# Editing a minibinder against a Lactococcus DUF771 domain-containing protein

Target, DUF771 domain-containing protein: MEQQMLTAQVTLVIPEDKVLIDKVEYQELKKSHLVTIDSMQEFCSYAGWSPDTMTKILLKPSIRNSIDIERNEEGWAYYGLGQGNHWWFLAEQAMDFIKNDLKKYIGK

Starting binder: SKDRWFMIVNLTFMYKGKEVTAMVDKTPETVAIEITNKNDNDLYSDVSPASEFAEYDLTDPEQGVKLAKKLLDEVEENKEGLDDALN

The two are predicted to dock like this:
């Protein structure tokens, strides 16, 4: 007898704080190219991928939950979605992602 | 000053006799949906404006499954070879 299976987990997060990194810390990181990558365009220049393709990859829930600095203490990507926001990345982890993980998403 | 809430819905269900998992990431602006088989092969992945799926109550797991199955049916109709993707 075949039984219909459904397992579901629903998580709703309503953050009280706006951003995990305050504006002053962000401005200090932005002044150093050794620490941050300051745009999706720059990030894509290192990967050799288009911004549209890269954005689709980074918006995958499995990836975003792991790397979004506003969602994960170990995150390294600030998602520049919405008005007044721009993408930026902690450079070491971002370059590691390009080198070690990005190939998994070719054609995806 | 902006709403930064998000909702993650993780659904495991049977589609054409195969176990699949759909992960849904809903924010006020977008719905991102990633559907994979048990080998983590992508069967569907896209991001849409939240208005695209306003007819679905994604807090209801059965409606989430209904949406996921509709998306998988659409992949099959477009001849992307869902059988190939279910590997």
């Amino acid at each position: 007898m075949e039984q219909q299976m459904l397992t579901a987990q629903v998580t709703l997060v309503i953050p009280e704080d706006k951003v995990l990194i305050d504006k002053v810390e962000y401005q200090e990181l932005k002044k150093s190219h050794l620490v941050t990558i300051d745009s999706m365009q720059e990030f894509c220049s290192y990967a050799g991928w288009s911004p549209d393709t890269m954005t689709k990859i980074l918006l995958k829930p499995s990836i975003r939950n792991s790397i979004d600095i506003e969602r994960n203490e170990e995150g390294w990507a600030y998602y520049g979605l919405g008005q007044g926001n721009h993408w930026w990345f902690l450079a070491e982890q971002a370059m590691d992602f390009i080198k070690n993980d990005l190939k998994k998403y070719i054609g995806k | 000053s902006k709403d930064r809430w998000f909702m993650i819905v993780n659904l495991t269900f049977m589609y054409k006799g195969k176990e699949v998992t759909a992960m849904v990431d809903k924010t006020p602006e977008t719905v991102a949906i990633e559907i994979t088989n048990k080998n983590d092969n992508d069967l569907y992945s896209d991001v849409s404006p939240a208005s695209e799926f306003a007819e679905y109550d994604l807090t209801d797991p059965e409606q989430g499954v209904k949406l996921a199955k509709k998306l998988l049916d659409e992949v099959e109709e477009n001849k992307e070879g869902l059988d190939d993707a279910l590997n």

All structures and binding changes described here are computational predictions rather than experimental observations.

## 1. S45->D and D46->K

With S45->D and D46->K in the binder's fourth strand, predicted binding is reduced relative to the starting design, which remains the reference. D45 turns a hydrogen bond to target K60 into a salt bridge, but K46 gives up the salt bridge to target K56. Placing a positive charge near that lysine probably costs more than the new pair returns.

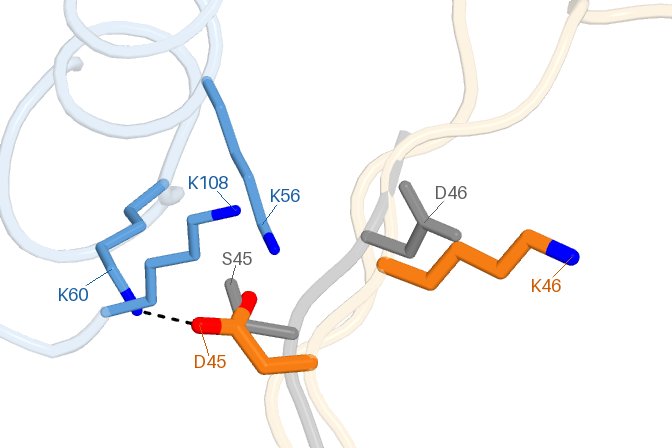
S45->D and D46->K, with old side chains in gray, new ones in orange and target K56, K60 and K108 in blue. The close-ups each come from a single predicted structure, whose polar contacts are dashed; a bond that most other predictions lack is treated as absent in the text.

## 2. M7->I, V9->K and D25->I

Combining M7->I and V9->K in the first strand with D25->I in the second makes predicted affinity fall sharply. In the reference, binder M7 rests on target V10, while binder D25 lies against target P61 and pairs with target R71. Isoleucine cannot form that salt bridge, one plausible reason the variant has no reliably modelled position.

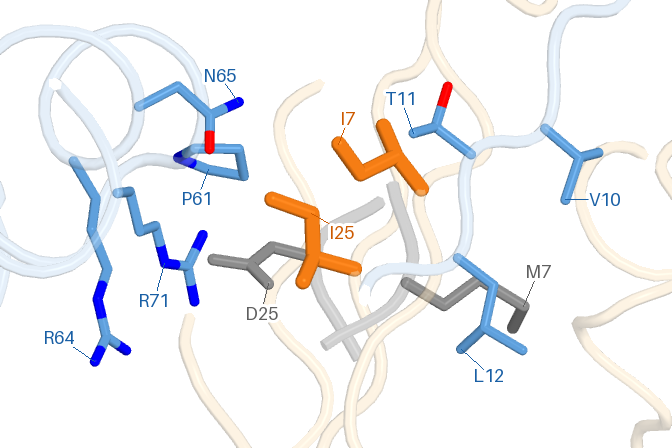
D25->I and M7->I overlaid on the reference pose, near target V10, P61 and R71.

## 3. E34->M and D42->Q

The design carrying E34->M in the third strand and D42->Q in a loop greatly underperforms in silico. Binder E34 normally hydrogen-bonds to both backbone and side chain of target S62, and binder D42 pairs with target K60. The edits remove both carboxylates, which may explain why no dependable complex emerges.

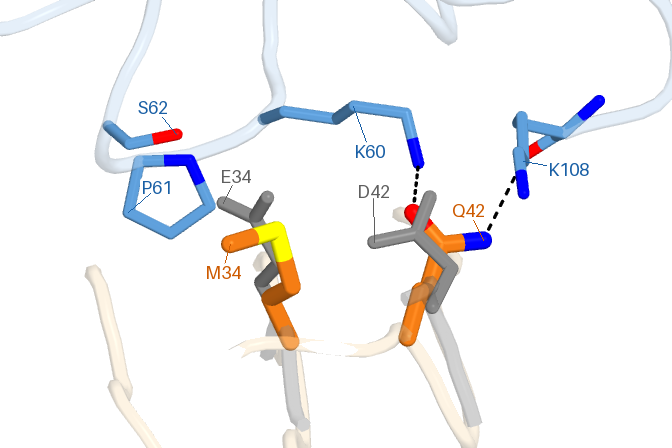
E34->M and D42->Q beside target K60, P61 and S62.

## 4. R4->Q, E19->F and D25->Y

Predicted binding is strongly reduced by R4->Q in the N-terminal loop together with E19->F and D25->Y in the second strand. Binder R4 and D25 originally form salt bridges with target E70 and R71, respectively, while binder E19 touches target M5. The new arrangement is uncertain, but losing two charge pairs is a likely cause.

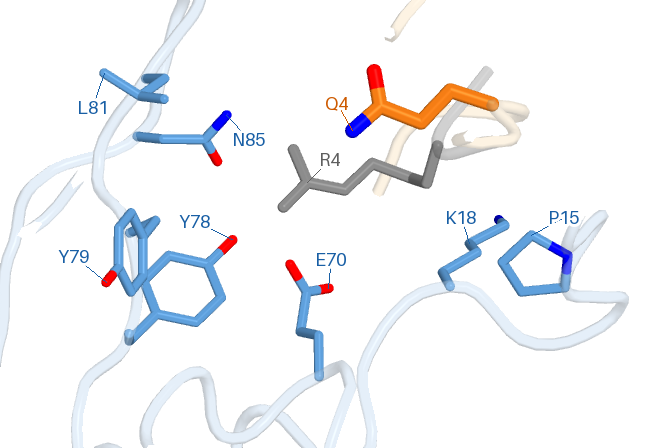
R4->Q overlaid on the reference pose, near target E70, Y78 and Y79.

## 5. N10->V, M14->W and V65->I

The edits N10->V and M14->W in the first strand and V65->I in the first helix leave predicted binding essentially unchanged, and are not kept. Binder N10 and V65 only graze the target's N-terminal strand, and binder M14 has no stable partner. The binder shifts, yet none of the new side chains settles on the target, so the added hydrophobic surface appears to go unused.

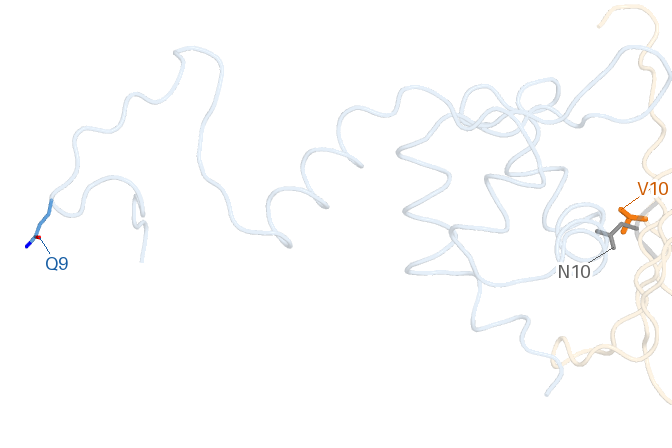
N10->V beside target Q9.

## 6. W5->F and L11->I

Predicted affinity falls with W5->F in the N-terminal loop and L11->I in the first strand. Binder W5 brushes target L12 and V13, and binder L11 lies against target L6. Neither replacement holds these contacts, and the binder moves. A smaller ring and a side chain branched nearer the backbone may reach this nonpolar surface less well.

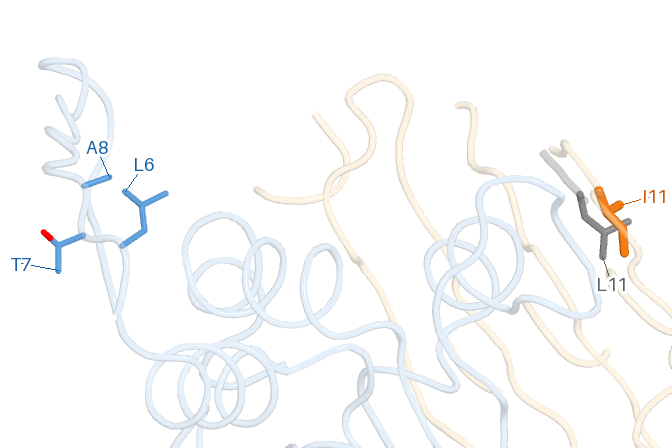
L11->I beside target L6, T7 and A8.

## 7. F6->L and V65->T

A design with F6->L in the first strand and V65->T in the first helix underperforms the reference in silico. The new leucine still meets target R71, but the threonine loses valine's light touch on target L6. The binder also shifts, and its I8 leaves target N65, so part of the cost may arise away from the edits.

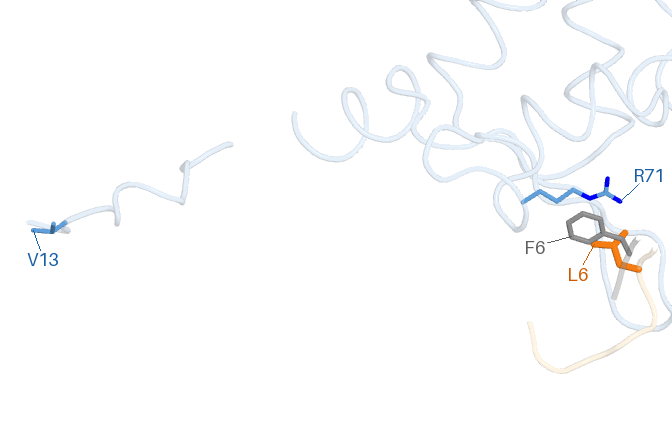
F6->L beside target V13 and R71.

## 8. E19->W, D25->L and E34->D

Together, E19->W, D25->L and E34->D cause a large fall in predicted affinity. No trustworthy placement results, so the explanation rests on the reference. Leucine cannot pair with target R71, and aspartate, one methylene shorter than glutamate, may fall short of target S62. The effect of tryptophan near target M5 cannot be separated from these.

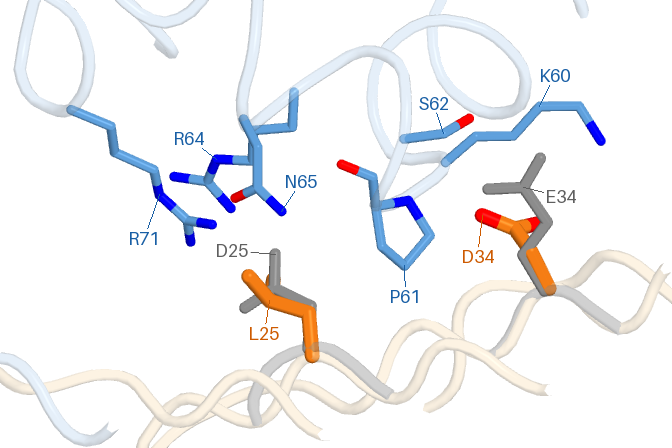
E34->D and D25->L overlaid on the reference pose, near target P61, S62 and R71.

## 9. F13->W, M23->R and E62->D

With F13->W, M23->R and E62->D, predicted binding is greatly reduced. Of the original binder residues, only M23 in the second strand makes a firm contact, against target P61. A long, charged arginine plausibly suits the nonpolar proline ring poorly, although the variant's geometry is too uncertain to confirm this.

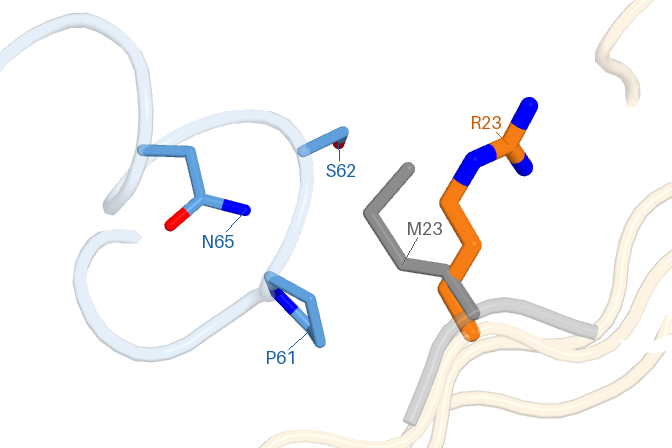
M23->R beside target P61, S62 and N65.

## 10. E34->R and D42->S

The pair E34->R and D42->S underperforms by a wide margin in silico. Arginine replaces the hydrogen-bond acceptor facing target S62 with a donor, and serine offers no charge to target K60. As in design 3, the binder finds no convincing position, suggesting that it depends on at least one of these acids.

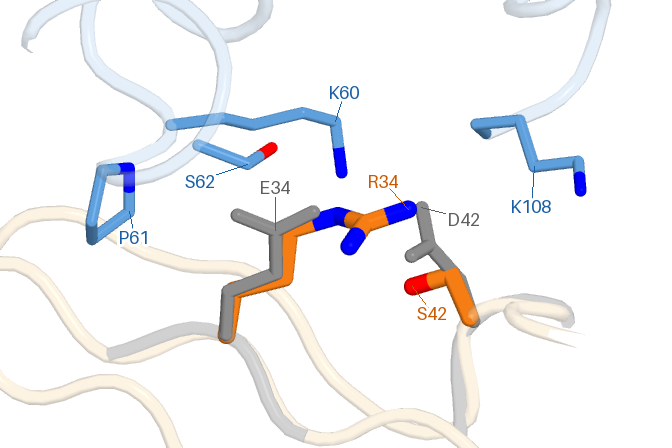
E34->R and D42->S overlaid on the reference pose, near target K60, P61 and S62.

## 11. S1->H and F6->L

Predicted affinity falls steeply when S1->H at the N-terminus accompanies F6->L. In the reference, binder S1 scarcely reaches target K18, while the ring of binder F6 lies on target R71. Both designs with leucine here lose ground, hinting that an aromatic face matters. The contacts do not explain why only this one lacks a well-defined complex.

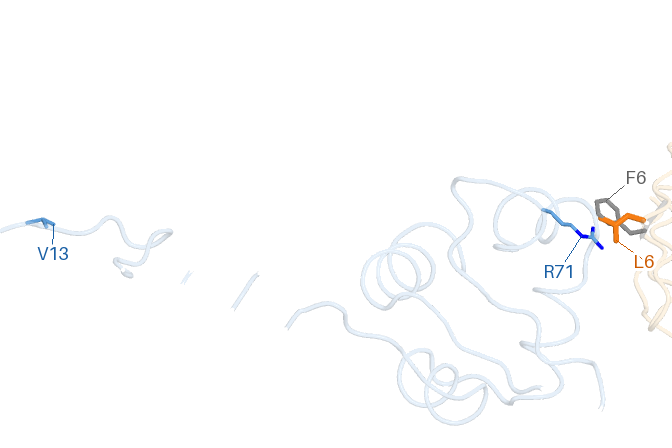
F6->L with target V13 and R71.

## 12. V47->L and K69->I

The edits V47->L in the fourth strand and K69->I in the first helix reduce predicted binding. Binder V47 sits against target L59, whereas the larger leucine only skims it in a shifted complex. Binder position 69 has no lasting contact in either form, so a poor fit of the extra bulk at 47 is the simpler inference.

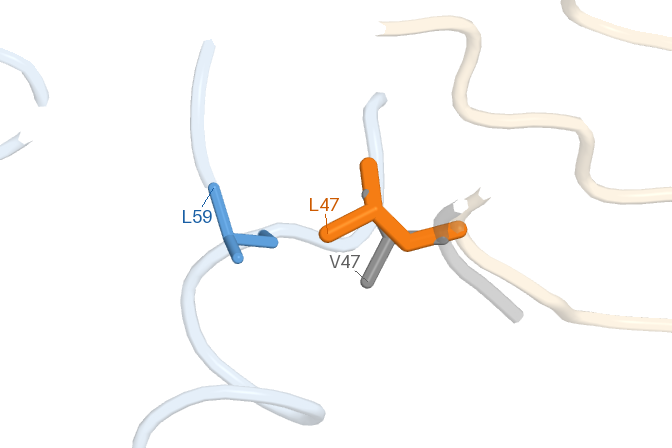
V47->L beside target L59.

## 13. R4->K and F6->Y

The design with R4->K and F6->Y outperforms the reference in silico and takes its place, carrying both edits forward. Binder K4 keeps the salt bridge to target E70 without arginine's close approach to the like charge of target R64. Binder Y6 still lies on target R71, and adds packing and a backbone hydrogen bond with target V13. That bond does not use the tyrosine hydroxyl, so it probably reflects better seating of the strand. Either edit could supply the gain.

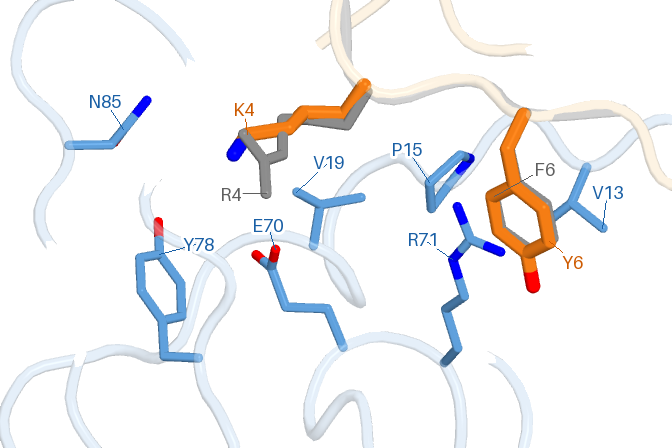
R4->K and F6->Y beside target V13, E70 and R71.

## 14. N10->M, L11->I and E62->A

Against the new reference, N10->M, L11->I and E62->A lower predicted affinity. Binder position 10 loses a backbone hydrogen bond to target Q9, and position 11 loses its packing against target L6 and A8. Binder M14 and V65 also part from target M5 and L6, as though this end of the strand pairing loosens. Isoleucine at 11 again makes no stable contact, as in design 6.

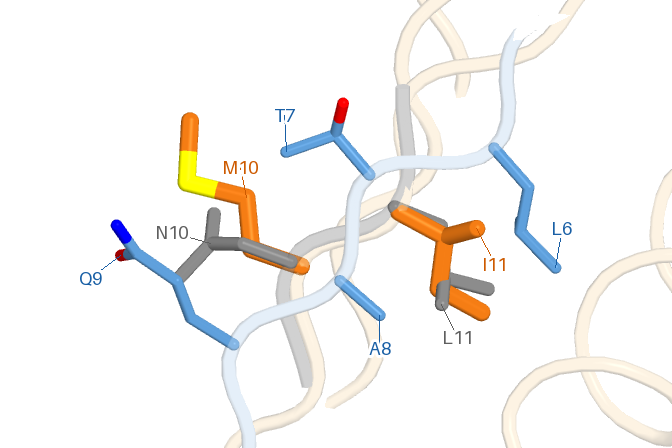
L11->I and N10->M beside target L6, A8 and Q9.

## 15. K4->I, Y6->E and M23->I

Predicted binding is severely reduced by K4->I, Y6->E and M23->I. The edits remove the charge that pairs with target E70, the ring that covers target V13 and R71, and the flexible chain against target P61 and S62. Glutamate could in principle pair with that arginine, but no credible bound arrangement appears.

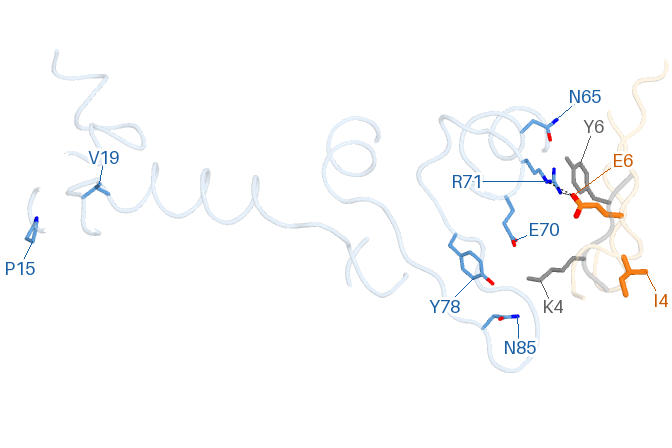
Y6->E and K4->I beside target E70, R71 and Y78.

## 16. K4->R, D42->E and V47->A

With K4->R, D42->E and V47->A, predicted affinity rises sharply, and this design becomes the reference. Binder R4 keeps the salt bridge to target E70 and, despite nearing target R64 again, now lies on target Y78 and hydrogen-bonds to the backbone of target Y79 and L81. Binder E29 gains contacts with target L81 and G82.

Binder E42 and A47 retain their target partners, K60 and L59. Because the starting design has R4 without its added contacts, the longer acid or the smaller alanine may let the binder settle differently. No design tests these edits separately.

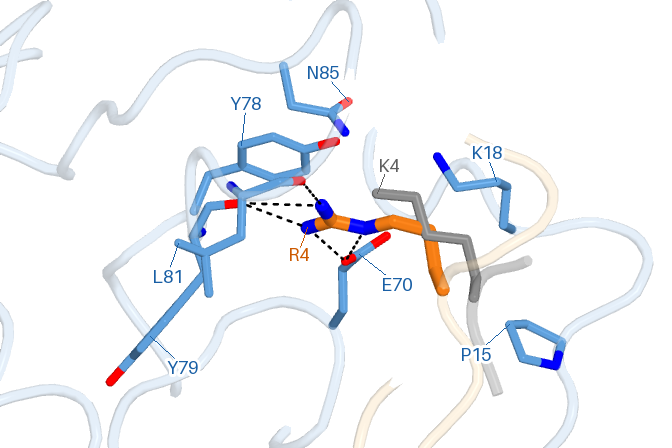
K4->R beside target E70, Y78, Y79 and L81.

## 17. M23->F and D25->Y

A design bearing M23->F and D25->Y in the second strand heavily underperforms in silico, and the reference stands. Both original residues touch target P61, and the aspartate also pairs with target R71. Two rigid rings may crowd the proline while sacrificing the salt bridge, though the binder cannot be placed with confidence.

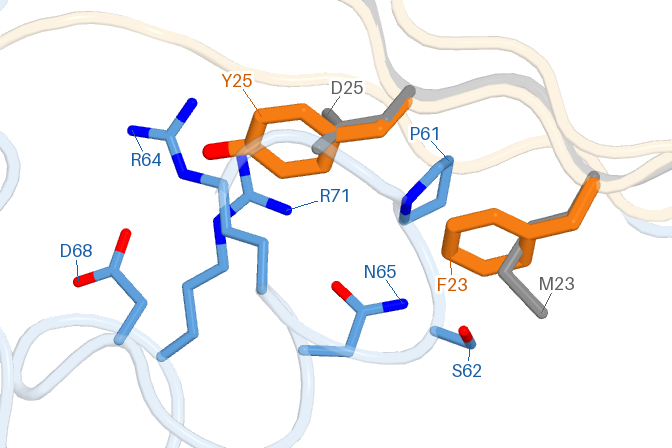
D25->Y and M23->F beside target P61, S62 and R71.

## The resulting design and what the target favors

Design 16 is the best predicted binder: SKDRWYMIVNLTFMYKGKEVTAMVDKTPETVAIEITNKNDNELYSDASPASEFAEYDLTDPEQGVKLAKKLLDEVEENKEGLDDALN

It far outperforms the starting design in silico, with a confidently modelled interface. Its net edits are F6->Y, D42->E and V47->A, since position 4 returns to arginine.

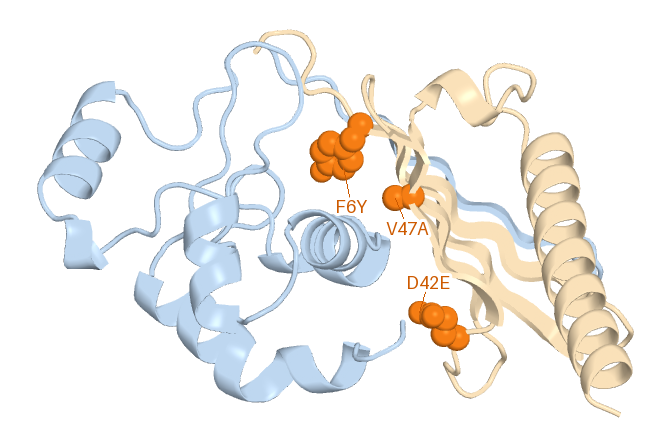
The final complex, with the target in pale blue, the binder in pale orange and side chains that differ from the start as orange spheres.

The predictions favor a binder that pairs with the target's N-terminal strand. Binder Y6, I8, N10 and T12 form backbone hydrogen bonds with target V13, T11, Q9 and T7, flanked by nonpolar packing from binder W5, M7, V9, L11 and M14. Position 6 appears to want an aromatic ring, and position 11 leucine rather than isoleucine.

Along the target's basic helical region, they favor acids at binder positions 25, 42 and 46, facing target R71, K60 and K56, and glutamate at 34 for target S62. Binder M23 and A32 cover target P61, and a small side chain at 47 suits target L59. Binder position 4 is best kept positive for target E70, with arginine also able to reach the target backbone at Y79 and L81.

The predictions disfavor removing or reversing these charges, placing charged or aromatic bulk at binder position 23, and enlarging position 47. Each preference is inferred from edits made in combination.